Mutating a nanobody against thioredoxin H2-2

The target was thioredoxin H2-2 from a flowering plant: MMVINFTASWCGPCRTIEPAIKVLAAKFTDVIFVKIDVDELMSVSEEWKVQTMPTFVLVKKGMEVDKVVGAKKDELQRKIERQRF

The starting binder was this nanobody (VHH): QVQLQESGGGLVQAGGSLRLSCAASGRTSRTIIIGWFRQAPGKEREFVAAIVWRSGDTKYVDSVKGRFTISRDNSKNTVYLEMNSLKPEDTAVYYCGALQPSPSGDSRPLRFRYWGQGTQVTVSS

A model of the two together, with the target as the first chain:
Amino acid sequence: MMVINFTASWCGPCRTIEPAIKVLAAKFTDVIFVKIDVDELMSVSEEWKVQTMPTFVLVKKGMEVDKVVGAKKDELQRKIERQRF
Amino acid sequence: QVQLQESGGGLVQAGGSLRLSCAASGRTSRTIIIGWFRQAPGKEREFVAAIVWRSGDTKYVDSVKGRFTISRDNSKNTVYLEMNSLKPEDTAVYYCGALQPSPSGDSRPLRFRYWGQGTQVTVSS
């Protein structure tokens, strides 16, 4: 399972949740955490309509199975626990 | 749309090495991640390695860490998977896939939308 973190260097909430993401990555070693800088995705972000940062997309077997919009660490953990099996 | 083509598979003895290539053509600007996946007979397709298209950041499944290296040629739209210390358990068809959003104007889920046709890797003991 993969968790894709859409983030930006200018995003305050993104920086605030980073320590929690590191804890989750250490806890769920079977989950691949990937960070994507939205400034590198200008053309894709516009088409894909990434509106709020951070946004976490949970991908299982090549497909999005869930999403967390905003720096909601408890929601992110719950959804990871549900999907990682 | 993006087209992907794998190459470099073959038969190799345990402990040997292979280098797979994933050539990307077409609209590569929409690609977020290129991933290598593998599928052994009777099993589900499983994740092996990924590279973030723009940043070059890499990720691996635990079973291949230290043995496999994913990379991208900056001058070409080609992603490589260098496979060292190969084991019989690595035998599979290897696919590269591109993670892209749905077509424009669509809010549908993110997915690995484009796939190559696969290249066979066989590791004999």

The site combined a largely hydrophobic patch of target strands, including M2, I4, F6, I32, V34, I36, V57 and V59, with a helical stretch bearing E40, E47 and W48. The nanobody's CDR1 and CDR2 loops reached both parts, while CDR3 touched the patch and W48 and ran along target G62 to E64. From the framework, binder F47 rested on target M2 and I32, and binder E44 formed a salt bridge with target K61.

All structures and binding outcomes here came from computation, not experiment. Numbering is sequential along each chain and follows no antibody scheme. Each mutation was made on the best design so far, the working design, and compared with it.

The first design carried L110->F in CDR3 and was, by the model, about as likely to bind as the start, so leucine stayed. Leucine lay against target F6, W48 and V57, with its backbone hydrogen-bonded to E64. Phenylalanine kept all of that and reached target V50 too. Nearby, binder R108 picked up target E64 and V65, while binder P109 left E64. The pocket apparently had room for a ring without rewarding it.

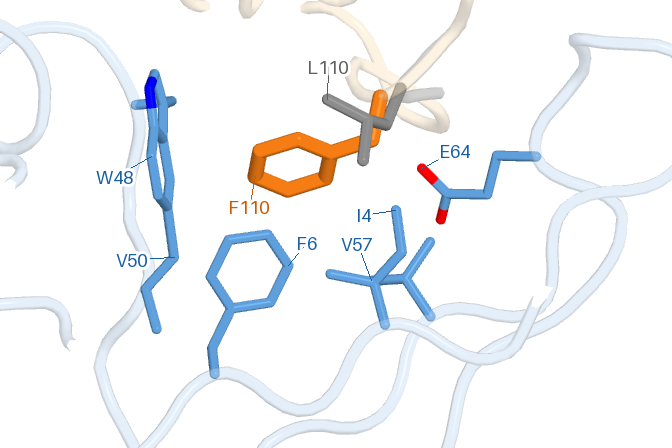
L110->F beside target F6, W48, V50 and V57, with the old side chain gray, the new one orange and target residues blue. Only one of the repeated predictions is pictured each time, with dashes for its possible hydrogen bonds; the discussion ignores those that don't recur across predictions.

P109->K, next door in CDR3, made binding more likely in the model and was carried forward. Both proline and lysine touched target E64, and no new salt bridge appeared. A positive charge near that glutamate may have helped, as may freeing the backbone from proline's ring, but the contacts did not settle the reason.

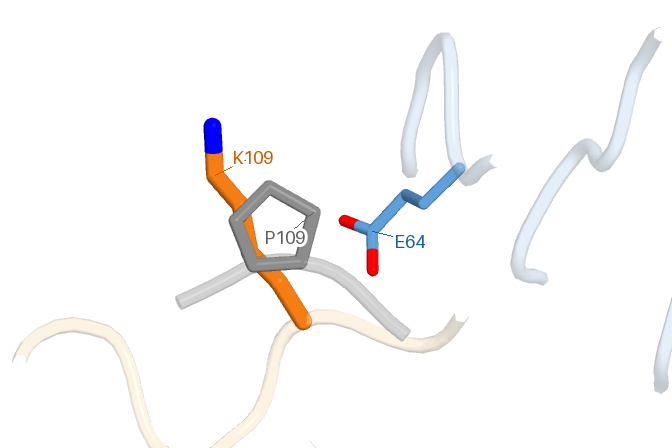
P109->K beside target E64.

With I33->L in CDR1, the predicted chance of binding hardly moved, and isoleucine was retained. In the working design it touched target I4 and I36. Leucine met target V34 instead, while binder L99 settled against target I4. Moving the side-chain branch seems to have traded one hydrophobic arrangement for a comparable one.

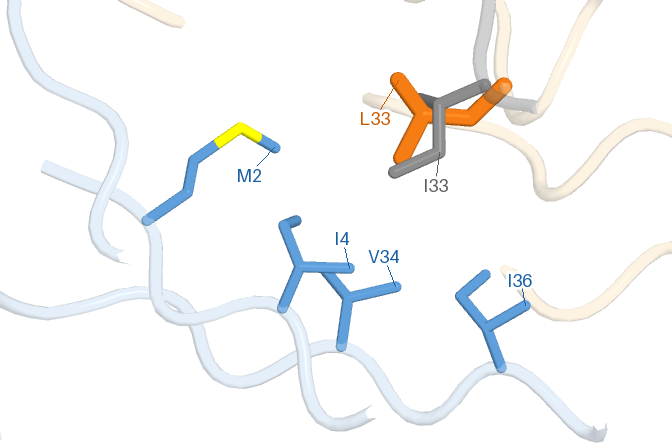
I33->L among target M2, I4, V34 and I36.

L110->H in CDR3 was less likely to bind, by the model, and was dropped. Histidine preserved the contacts with target F6, W48 and V57 and the backbone bonds to E64, although binder K59 lost touch with target V34. A plausible cost was placing a polar ring among hydrophobic groups with no hydrogen-bond partner for its nitrogens.

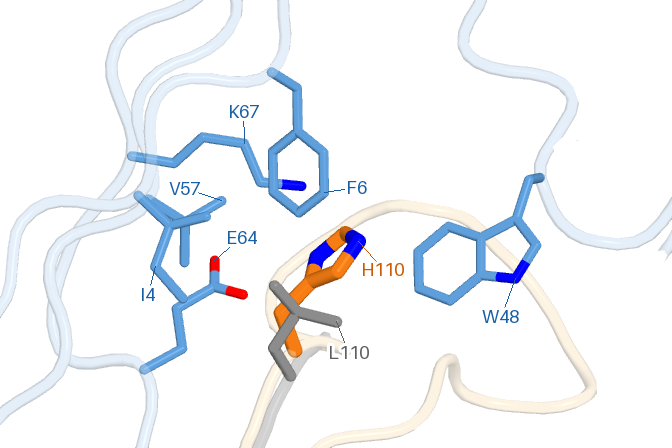
L110->H with target F6, W48, V57 and E64.

The model also judged L110->V less likely to bind, so leucine remained. Valine still reached target F6, W48 and V57, but the backbone hydrogen bonds to E64 disappeared. Elsewhere, binder L99 gained target I4 and binder K59 lost target V34. The shorter, beta-branched side chain may have been unable to sit in the pocket while keeping the backbone aligned.

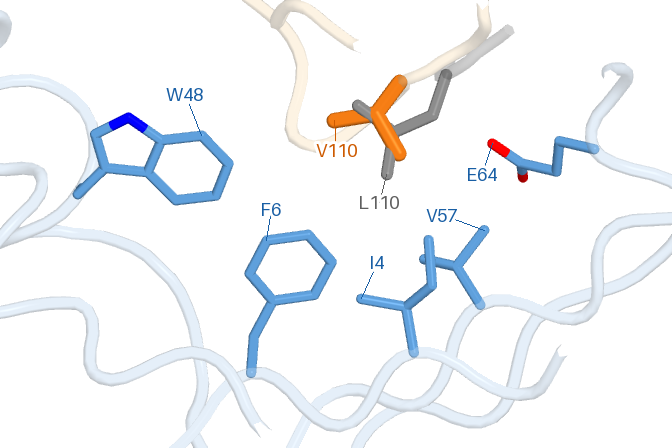
L110->V with target F6, W48, V57 and E64.

R108->S in CDR3 left the modelled likelihood of binding about level and was not adopted. Arginine leaned on target W48 in the working design. Serine kept that contact and added a hydrogen bond to W48 through its backbone, suggesting that the long, charged side chain was dispensable in this setting.

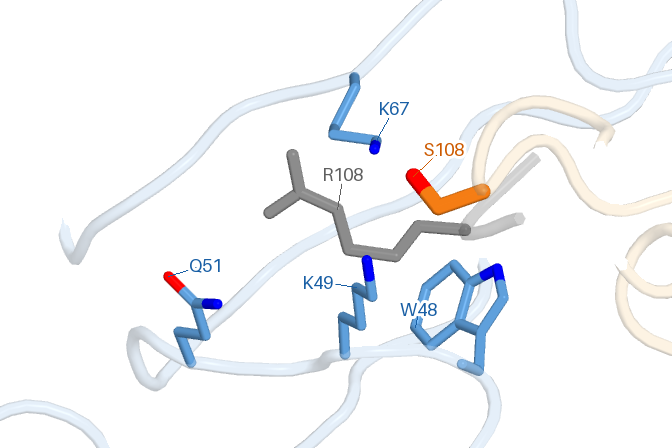
R108->S near target W48, K49, Q51 and K67.

L99->Y, near the start of CDR3, lowered the predicted likelihood of binding and was discarded. Leucine only grazed target I4, whereas tyrosine pressed against it, and binder E44 added packing with target K61. However, binder K59, K109 and L110 lost their packing with target V34, E64 and V57, respectively. The larger ring probably gained its contact by displacing other parts of the interface.

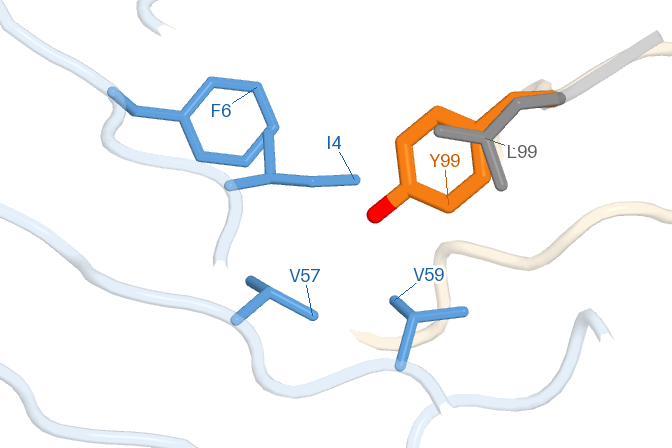
L99->Y facing target I4, F6, V57 and V59.

The design with K109->F in CDR3 came out less likely to bind in the model, and lysine stayed. Lysine lay along target E64, which phenylalanine scarcely reached. An exposed acidic neighbour presumably suited a flexible, positive side chain better than a hydrophobic ring.

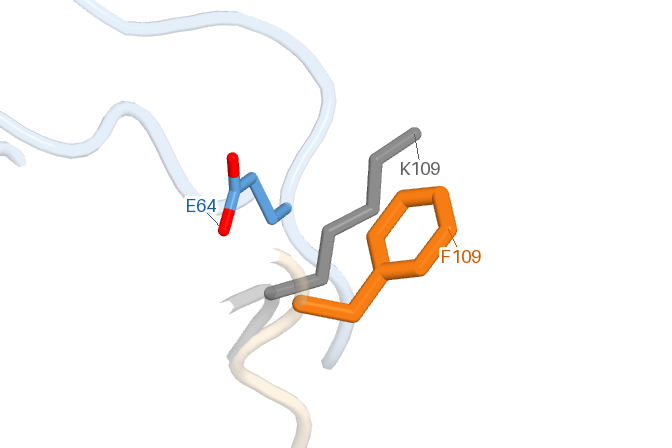
K109->F beside target E64.

V52->F in CDR2 was far less likely to bind, by the model, and was rejected. Valine sat against target I36, but the mutant could not be placed on the target with confidence, so its contacts were unknown. Crowding is a reasonable guess, since phenylalanine needs much more space than valine.

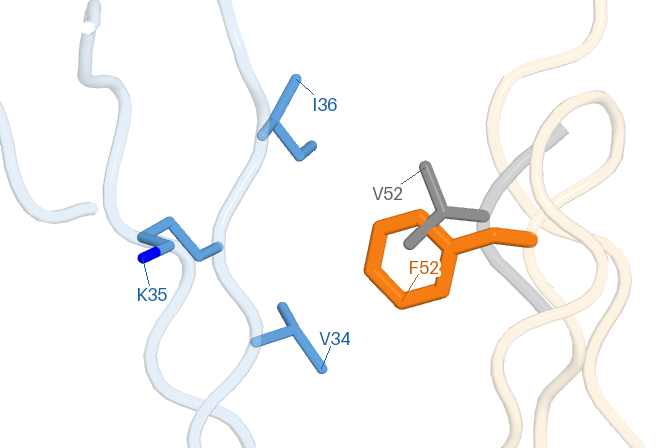
V52->F near target V34, K35 and I36.

After F112->Q in CDR3, the predicted chance of binding fell sharply, so phenylalanine was kept. It covered target M2, V59 and G62 and shared a backbone hydrogen bond with G62. The glutamine design gave no reliable binding geometry. Because glutamine could in principle make the same backbone bond, the likelier cause was losing the ring's hydrophobic cover.

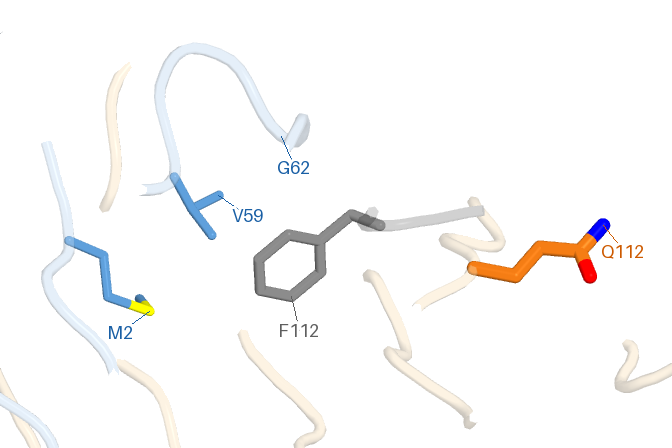
F112->Q by target M2, V59 and G62, with the variant laid onto the earlier design's pose.

R27->V in CDR1 was neither clearly more nor less likely to bind in the model, and the working design stood. Neither residue held a consistent contact with the target, which probably explains why a change in both size and charge mattered so little.

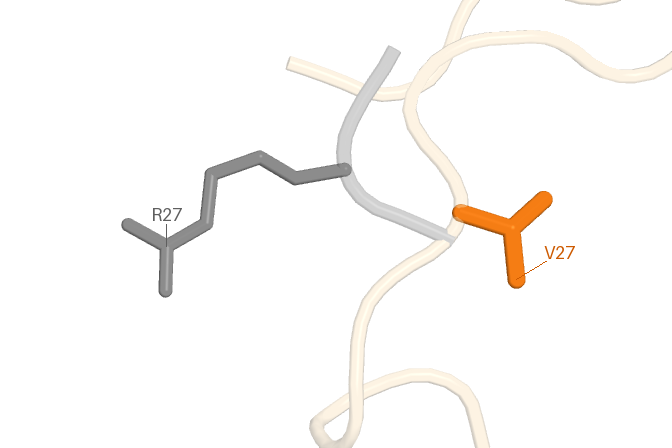
R27->V with the old binder laid onto the new pose and no target residue close enough to draw.

K59->S in CDR2 made no real difference to the predicted chance of binding and was set aside. Lysine lay across target I32 and V34 and hydrogen-bonded to the backbone of F33. Serine kept only the hydrogen bond. Meanwhile binder I33, F47 and V61 gained contacts with target M2, M1 and I32, respectively, and binder R54 stopped packing against target E40. The gains may have offset the losses.

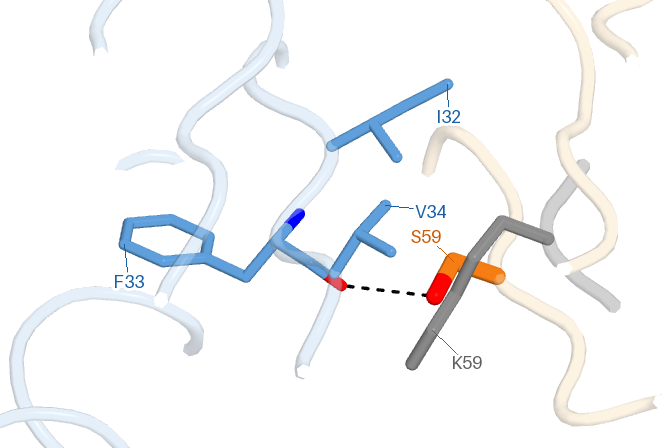
K59->S alongside target I32, F33 and V34.

P103->Y in CDR3 gave a design that was more likely to bind, by the model, and it became the working design, with K109 still in place. Proline had no lasting contact with the target, while tyrosine formed a hydrogen bond to target E47. Its long side chain and hydroxyl donor suit a carboxylate that proline could not reach. That bond, perhaps with a change in loop shape, appeared to outweigh the loss of contact between binder L110 and target W48.

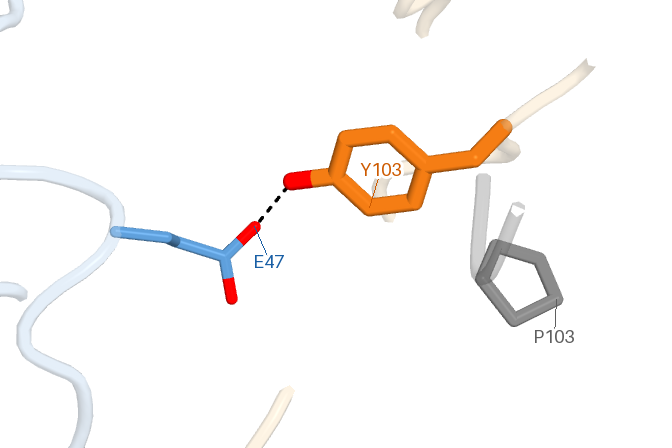
P103->Y near target E47, with the old binder laid onto the new pose.

L99->Y was then tried on this new background, where the model found it much less likely to bind, and leucine stayed. In place of leucine's light touch on target I4, tyrosine packed against I4 and V59, and binder Y103 added packing with target E47. Yet binder L110 again lost target V57. That repeated loss suggested that bulk at position 99 interfered with the seating of L110.

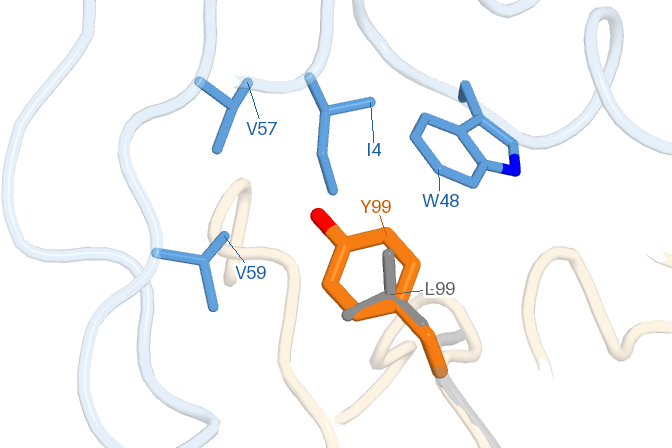
L99->Y among target I4, W48, V57 and V59.

R108->N in CDR3 made predicted binding less likely and was not kept. By now arginine both rested on target W48 and hydrogen-bonded to Q51. Asparagine kept the W48 contact and added a backbone bond to it, and binder L110 regained W48, but the Q51 bond vanished. Losing it may explain the difference from serine, which had been tried when arginine made no such bond.

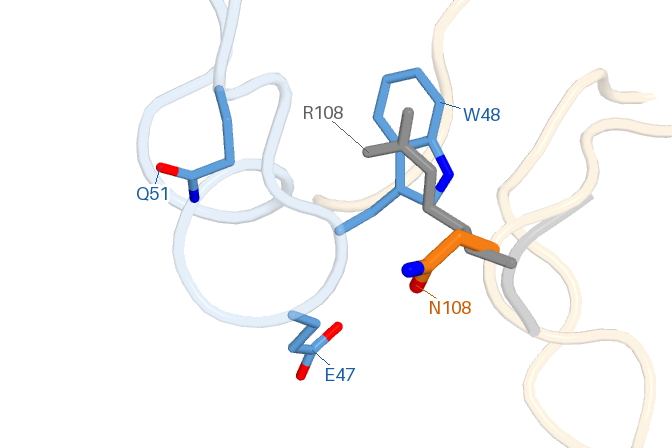
R108->N near target E47, W48 and Q51.

With R30->H in CDR1, the design was far less likely to bind in the model, so arginine was retained. Its salt bridge with target E47 gave way to a histidine contact with target V44, and binder I33 lost target I4. Binder R108 gained contacts with target E47 and binder L110 regained target W48, evidently without making up the difference. Shorter and mostly neutral, histidine was probably a poor substitute in the charge pair.

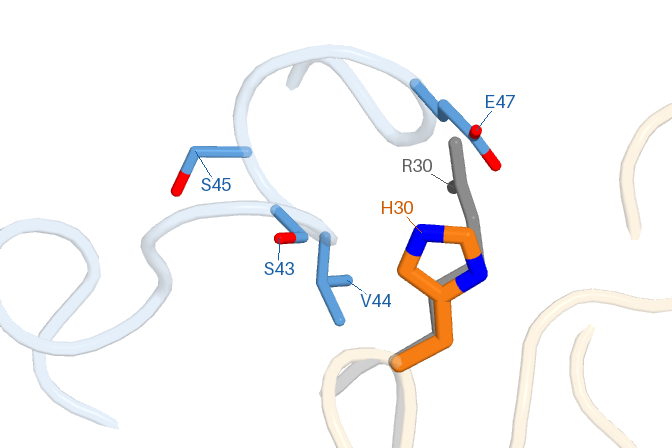
R30->H beside target S43, V44, S45 and E47.

L110->Y in CDR3 reduced the modelled likelihood of binding and was left out. Tyrosine kept leucine's contacts with target F6, V57 and E64, added W48 and hydrogen-bonded to Q51. Binder R108 also gained hydrogen bonds to target E47 and K67. These contacts did not explain the decline. Since phenylalanine had been tolerated on an earlier background, accommodating the hydroxyl may have carried a cost.

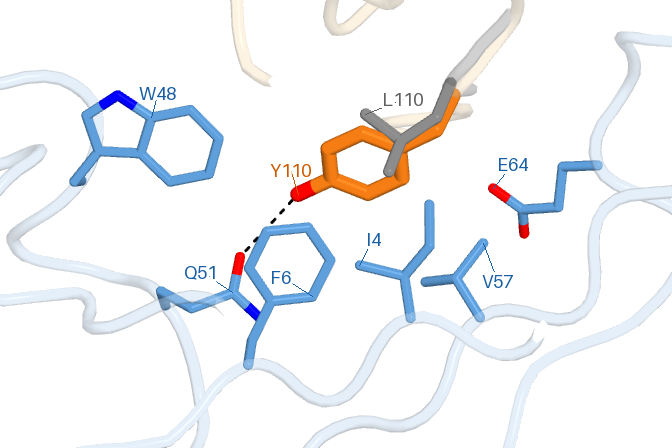
L110->Y with target F6, W48, Q51, V57 and E64.

The best design overall was P103->Y/P109->K. By the model it was far more likely to bind than the start, and its interface was predicted with confidence.

Its sequence was: QVQLQESGGGLVQAGGSLRLSCAASGRTSRTIIIGWFRQAPGKEREFVAAIVWRSGDTKYVDSVKGRFTISRDNSKNTVYLEMNSLKPEDTAVYYCGALQPSYSGDSRKLRFRYWGQGTQVTVSS

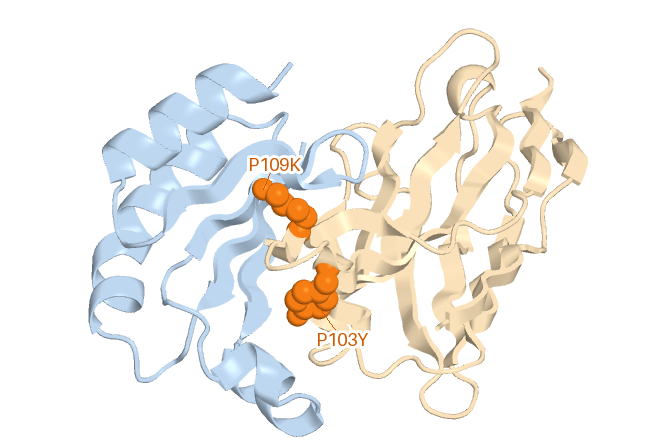
The whole final complex, with the target pale blue, the binder pale orange and the side chains of P103->Y/P109->K as orange spheres.

For this target, the predictions favored a well-fitted hydrophobic centre with polar partners around it. At the centre, that meant binder L110 against target F6 and V57, an aromatic F112 over target M2 and V59, and a compact V52 on target I36, with the CDR3 backbone bonded to target G62 and E64. At the rim, they favored binder R30 and Y103 as charge and hydrogen-bond partners for target E47, lysine at 109 beside target E64, and arginine at 108 once it reached target Q51. Binder positions 27, 33 and 59 each tolerated the one substitution tried.

The predictions argued against aromatic bulk at binder positions 52 and 99, phenylalanine at 109, shorter or more polar residues at 110, a polar replacement for F112, and giving up the R30 salt bridge. They favored keeping the centre undisturbed while matching the acidic rim, and extra contacts alone were no guarantee of a better design.